Engineer: The target is the energy transducer TonB from Prevotella.

Target sequence: MEEKASFPGGSDACLKYIADNLRYPDNCINGVLTGLVIVSFTVNEDGNLSDIKVERTLDHMLDEEVIRVVKSMPKWKPAKLNGKAVKSKYTIPVNFRVSELDK

Starting binder: DENEFDMQDYTIEELELVSEMKKKFEDELGIKFPNQVIAFIVAAKLFKKIKKIYGFETIEDFRKFIKEKEKELAKEFLEMLKKQ

Predicted starting complex, target first:
């Protein structure tokens, strides 16, 4: 693959977008929740996302929120092979540290 | 440059370890950092730096190293965060 798919502005911008748009559930759970949600999806040739899947679950409510934010993203720059846009799989880690006091 | 964060440079298992490492450092320091995205990125950069220097063969070897050097690494993590 000659060029990898990318979020406009790169990986740092992608994680910042998620952080800026993520809504923490008011009643996020039975106390402190720390860990990683890992989501994957297909970046299509036109930059739209499909096949959004949670590869590493942490909490159902957080998993669904991550999916919602991924669905809200602007178009990505697709991967390229031999100068031509191609479908590719992309994986994003979303780190959570939610404490009971933050509720 | 080689210190640029790119999440594609990491395996899923490595990203899980970065998350664990960040939590251990926050607990050691007695602090929960307000910008969890930046904290995660800095932890990932520190992980990559350590991996390059020590060349661990397995994730378990890296976990043992982090546990052994937790205080020293947590201090380095904090200093890196202050430069953000």
């Amino acid at each position: 693959m000659e060029e990898k798919a990318s979020f406009p502005g790169g990986s740092d911008a992608c994680l910042k977008y998620i952080a800026d748009n993520l809504r923490y559930p008011d009643n996020c759970i039975n106390g402190v929740l720390t860990g990683l949600v890992i989501v994957s999806f297909t970046v299509n040739e036109d930059g739209n996302l499909s096949d959004i899947k949670v590869e590493r679950t942490l909490d159902h409510m957080l998993d669904e929120e991550v999916i919602r934010v991924v669905k809200s993203m602007p178009k990505w720059k697709p991967a390229k092979l031999n100068g031509k846009a191609v479908k590719s799989k992309y994986t994003i880690p979303v780190n959570f540290r939610v404490s009971e006091l933050d509720k | 440059d080689e210190n640029e964060f790119d999440m594609q440079d990491y395996t899923i298992e490595e990203l899980e370890l970065v998350s664990e490492m960040k939590k251990k450092f926050e607990d050691e320091l007695g602090i929960k950092f307000p910008n969890q995205v930046i904290a995660f990125i800095v932890a990932a950069k520190l992980f990559k730096k350590i991996k390059k220097i020590y060349g661990f063969e397995t994730i378990e070897d890296f976990r043992k190293f982090i546990k052994e050097k937790e205080k020293e690494l947590a201090k380095e993590f904090l200093e890196m965060l202050k430069k953000q």

Analyst: All structures and binding effects here are computed predictions, not measurements.

Engineer: Binder K32 contacts target R97 and D102, while F40 rests on target L36, P93 and N95. Does K32R/F40D gain or lose affinity?

Analyst: It gains predicted affinity and becomes the working design. R32 keeps the D102 salt bridge, D40 hydrogen-bonds to N95, and binder D9 pairs with target K4. These polar contacts may offset the lost packing, but neither mutation can be credited alone.

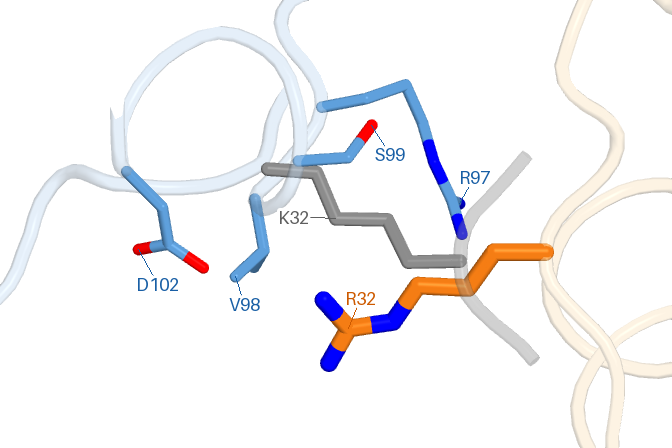
K32R beside target R97 and D102, with the old side chain gray, the new one orange and target residues blue. Here and below, any dashes link polar atoms that lie close in one sampled model; the description keeps to bonds found in a majority of the models.

Engineer: Binder I12 packs against target I38 and E55; K22 and K23 lie near target R97. Does I12P/K22L/K23Q make association less stable?

Analyst: Yes, predicted stability falls. L22 reaches R97, but P12 loses E55, and proline may disturb the first helix.

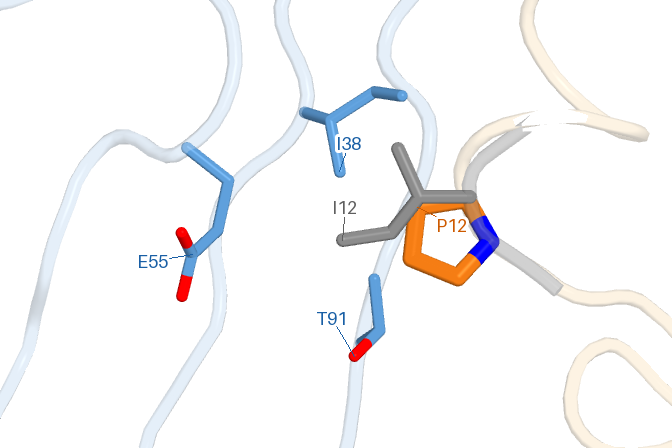
I12P with target I38, E55 and T91.

Engineer: Binder D9 pairs with target K4, and Q36 leans on target R97. Would D9N/Q36S bind better or worse?

Analyst: Worse, by prediction. N9 trades the salt bridge for a hydrogen bond, and the shorter S36 only grazes R97. Either could matter.

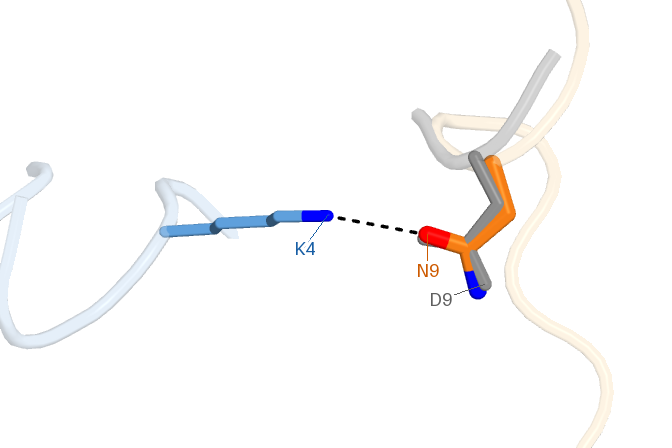
D9N with target K4.

Engineer: In the binder's first helix, E16 touches target L36 and forms a salt bridge with target R56. What does E16R do to affinity?

Analyst: Predicted affinity drops sharply. R16 puts a positive charge beside R56, probably turning attraction into repulsion.

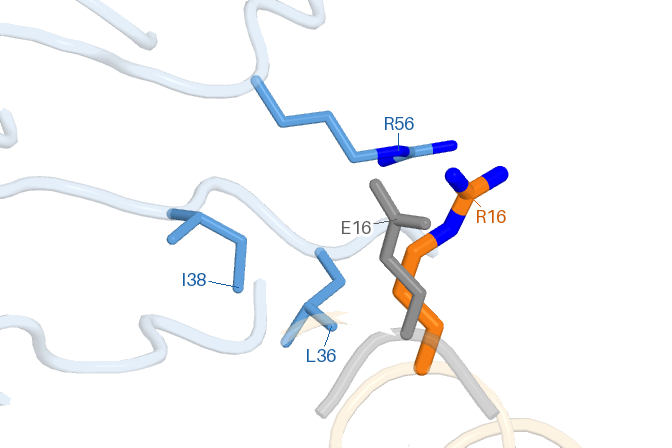
E16R with target L36, I38 and R56.

Engineer: E2V/E16M/I41S changes that same glutamate, binder E2, which has no steady partner, and I41, which touches target D12. Is the complex destabilized?

Analyst: Yes, severely in the prediction, and no reliable pose emerges. Methionine cannot form the R56 salt bridge, though the other mutations may contribute.

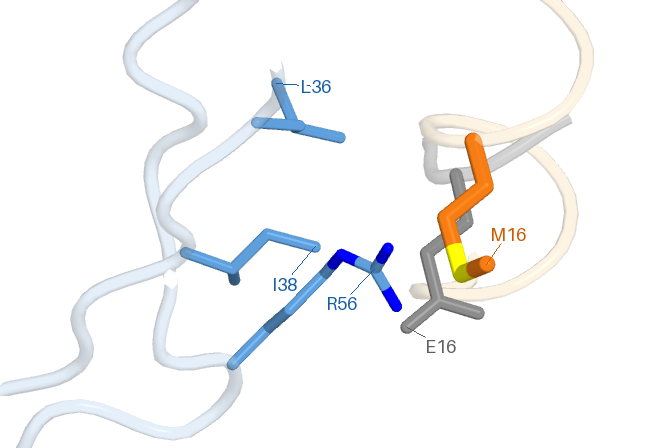
E16M with target L36, I38 and R56.

Engineer: Binder L15 sits on target P93, and K64 has no lasting target contact. Is binding better or worse with L15F/K64E?

Analyst: Predicted binding is better, and both mutations are kept. F15 stays on P93, plausibly covering the proline ring more fully. E64 makes no steady contact, but its effect isn't separated.

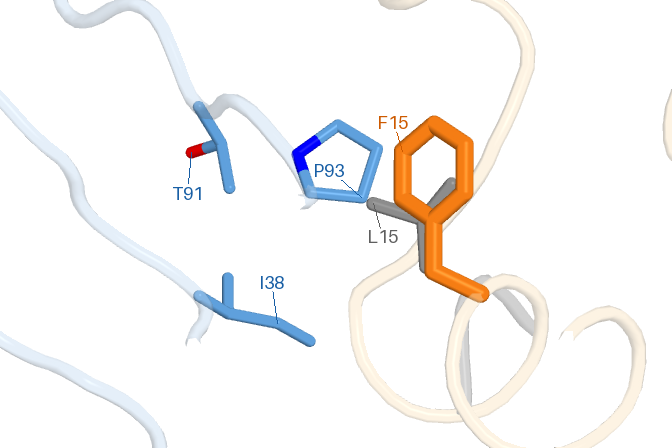
L15F with target I38, T91 and P93.

Engineer: Binder Q8, in the opening loop, touches target Y90 and hydrogen-bonds to the backbone of target T91. Does Q8A gain or lose affinity?

Analyst: It gains in the prediction and joins the working design. A8 nestles against target K4 and Y90, although the hydrogen bond disappears, as does binder D6's salt bridge with K4. A small side chain may let the loop settle better.

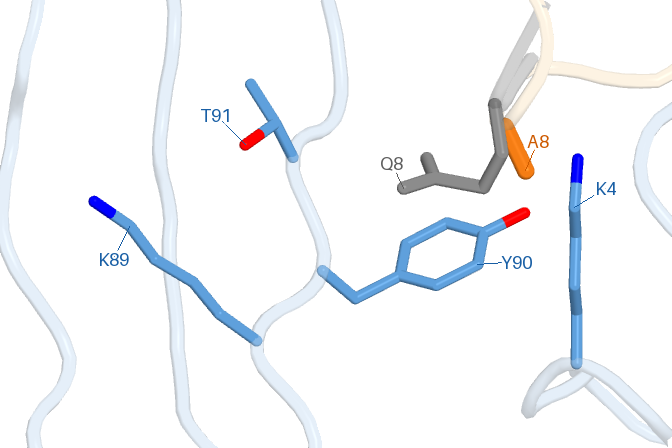
Q8A with target K4, Y90 and T91.

Engineer: Binder R32 lies against the like-charged target R97. Does R32E make association less stable?

Analyst: No, computed stability is about the same, and R32 stays. E32 merely brushes target S99 without pairing with R97, so charge here seems to matter little.

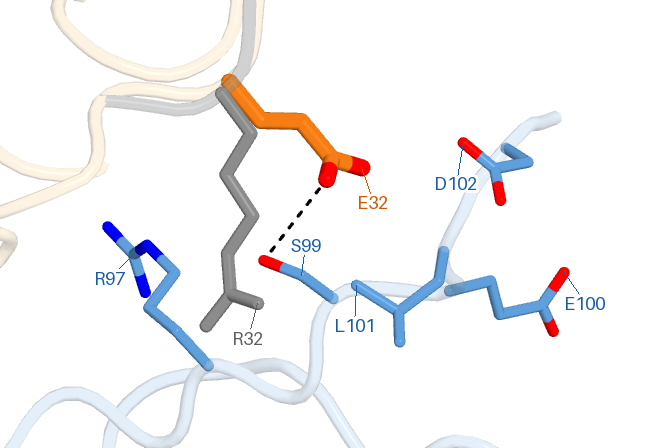
R32E with target R97, S99 and D102.

Engineer: Binder D40, in the second helix, hydrogen-bonds to target N95. Would D40F bind better or worse?

Analyst: It is predicted to bind worse, so D40 remains. F40 regains packing on target L36 and P93 but gives up the hydrogen bond, which may be worth more in this setting.

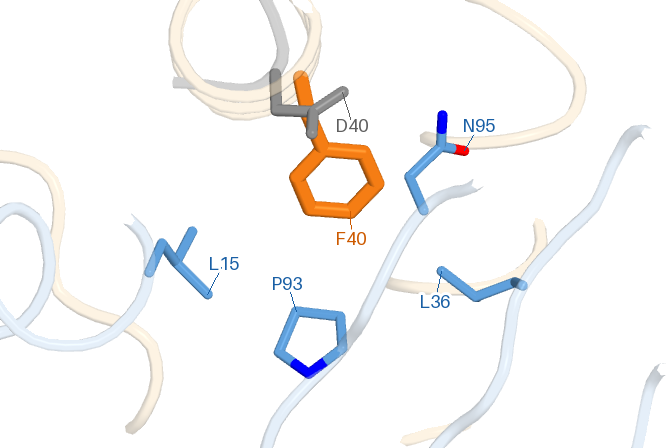
D40F with target L36, P93 and N95.

Engineer: Binder F5 covers target S11, D12 and L15, and A8 meets target K4 and Y90. How does affinity respond to F5I/A8Y?

Analyst: Predicted affinity falls steeply, with no dependable placement of the binder. Losing the ring at 5 or crowding position 8 could be responsible.

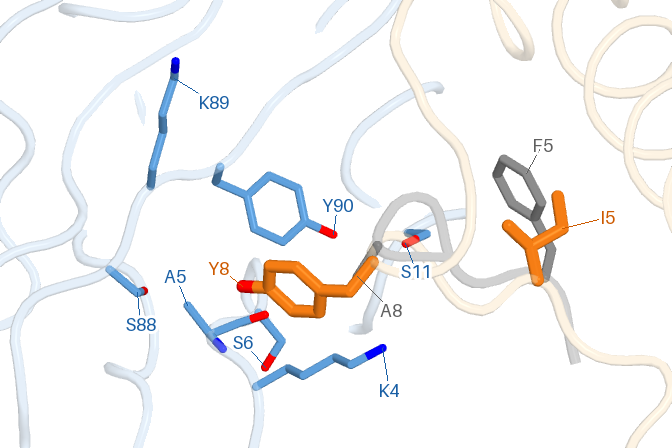
F5I/A8Y laid onto the earlier design's pose, with target K4, S11 and Y90.

Engineer: Binder M7 nestles among target S11, C14, L15, Y90, I92 and P93. Binder S19 touches target L36 and hydrogen-bonds to N95. Does M7H/S19I destabilize the complex?

Analyst: Yes, greatly, according to the prediction, and the pose becomes uncertain. Polar histidine may suit that largely hydrophobic pocket poorly, and isoleucine lacks serine's hydrogen-bonding hydroxyl.

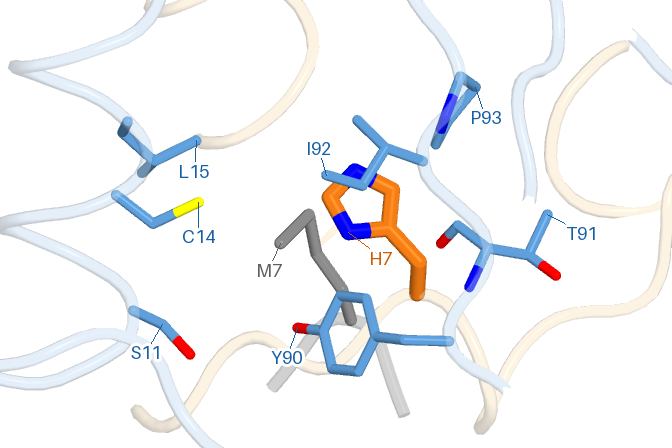
M7H with target C14, L15, Y90, I92 and P93.

Engineer: A8L/S19L/E26A changes binder A8, by target K4 and Y90; S19, by target L36 and N95; and E26, paired with target R97. Better or worse?

Analyst: Predicted binding is far worse, with no trustworthy pose. The leucines may overcrowd sites that held small residues, and alanine cannot form the salt bridge.

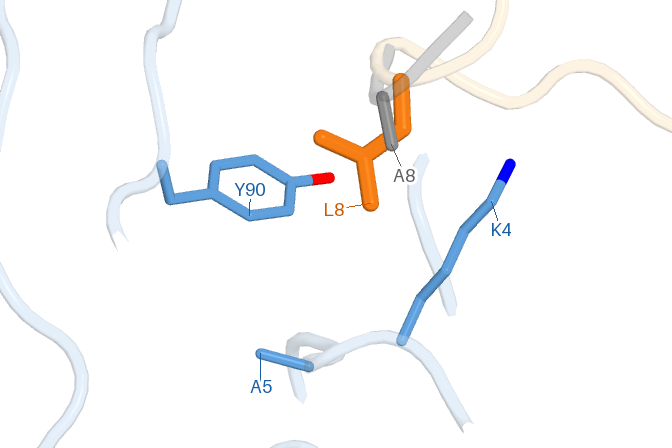
A8L with target K4, A5 and Y90.

Engineer: Binder F15 rests on target P93. Does F15V gain or lose affinity?

Analyst: It loses a great deal of predicted affinity, and no pose is convincing. Leucine and phenylalanine both reach P93; valine is probably too short and is less suited to a helix.

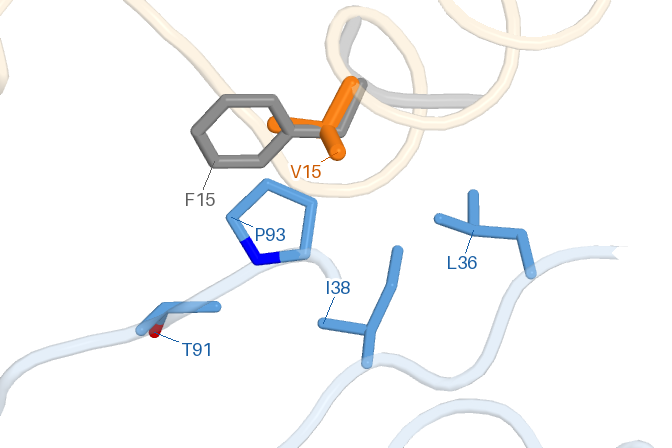
F15V laid onto the earlier design's pose, with target L36, I38 and P93.

Engineer: Binder F5 lies on target S11, D12 and L15, D6 skims target S11 and Y90, and D27 has no steady partner. Is association less stable with F5Y/D6S/D27E?

Analyst: Yes, it is modelled as far less stable, without a well-defined pose. Tyrosine's hydroxyl may fit poorly, but the cause is unresolved.

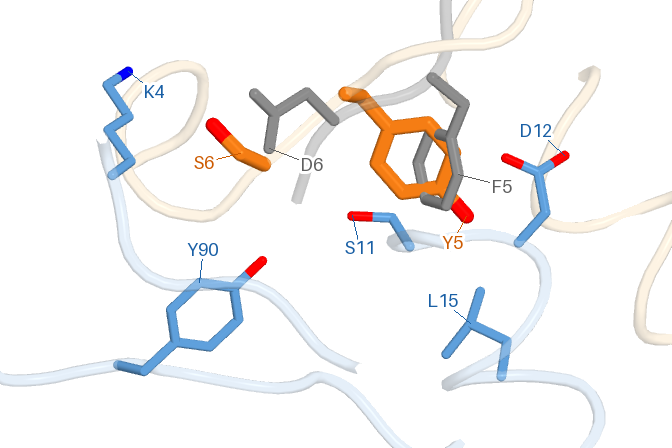
F5Y/D6S laid onto the earlier design's pose, with target S11, D12, L15 and Y90.

Engineer: Binder E2 makes no steady contact, while A8 touches target K4 and Y90. Would E2L/A8S bind better or worse?

Analyst: About the same is expected, so neither mutation is kept. L2 finds no partner, while S8 preserves the packing and hydrogen-bonds to K4. Serine seems small enough to fit.

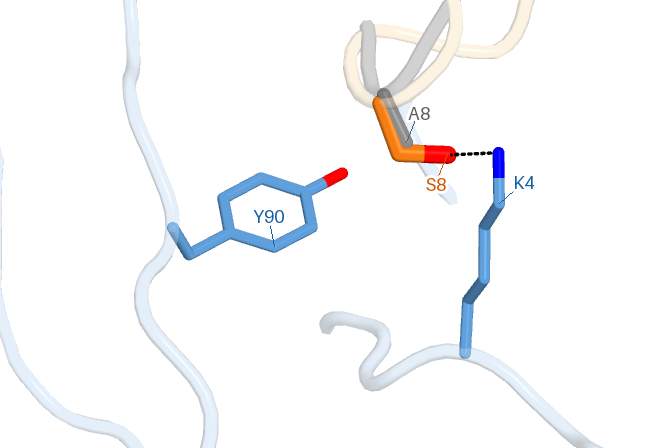
A8S with target K4 and Y90.

Engineer: Binder E26 forms a salt bridge with target R97, and E68 has no regular target contact. What happens to affinity with E26I/E68A?

Analyst: Predicted affinity is conserved, and the working design stands. Neither new residue holds a target contact, suggesting that this salt bridge is dispensable.

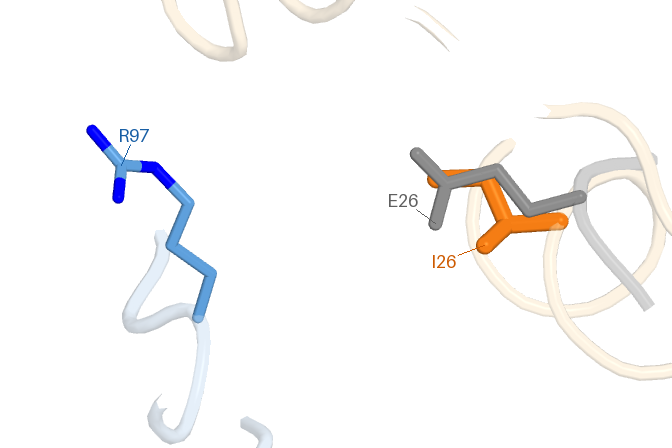
E26I with target R97.

Engineer: Binder K22 grazes target N95, F33 has no steady target contact, and D40 hydrogen-bonds to N95. Does K22N/F33M/D40F make association less stable?

Analyst: No, predicted stability rises, and all these mutations are kept. N22 hydrogen-bonds to N95, F40 covers target L36, P93 and N95, and binder D27 pairs with target R97. M33 makes no steady contact. Since D40F alone fared worse, its companions appear to matter. Perhaps N22 replaces D40's hydrogen bond, letting the phenylalanine's packing pay off.

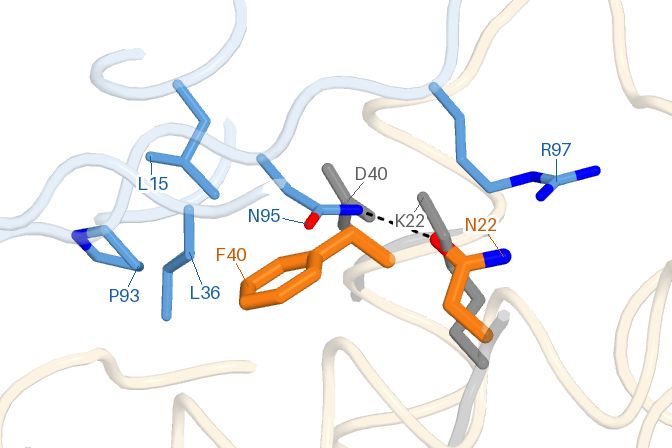
D40F and K22N with target L36, P93, N95 and R97.

Engineer: Which design is best overall?

Analyst: That last one, predicted to bind far better than the start. It carries Q8A/L15F/K22N/K32R/F33M/K64E, with the original F40 restored.

Final binder: DENEFDMADYTIEEFELVSEMNKKFEDELGIRMPNQVIAFIVAAKLFKKIKKIYGFETIEDFREFIKEKEKELAKEFLEMLKKQ

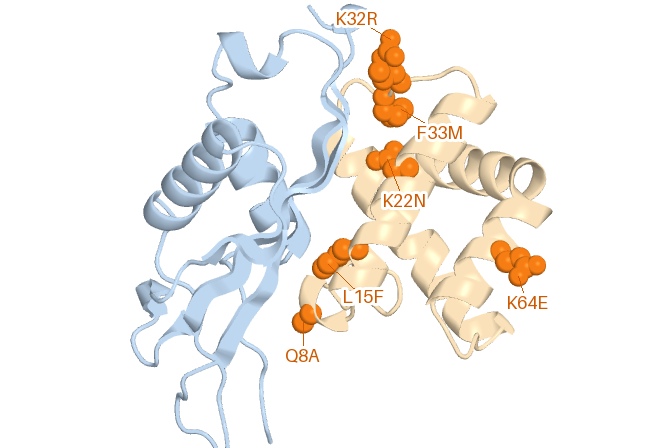
The whole final complex, with the target pale blue, the binder pale orange and side chains that differ from the start as orange spheres.

Engineer: What does this target want from a binder?

Analyst: The predictions favor hydrophobic coverage of the target's strands and neighboring helix. Binder F5 lies against target L15, M7 fills the pocket by target Y90 and I92, and I12 meets target I38. Binder F15 and F40 both cover target P93.

Around that core, they favor an acid at binder 16 facing target R56, a small residue at 8, and hydrogen-bond partners for target N95, such as binder S19 and N22. Binder D9's pairing with target K4 may also help, while the charges at binder 26 and 32, near target R97, seem less important.

They argue against a positive charge at binder 16, a short side chain at 15, and trading away D40's hydrogen bond without a replacement. Bulky residues at 8 or 19, proline at 12 and replacements for F5 or M7 also look risky, though those were only tried alongside other mutations.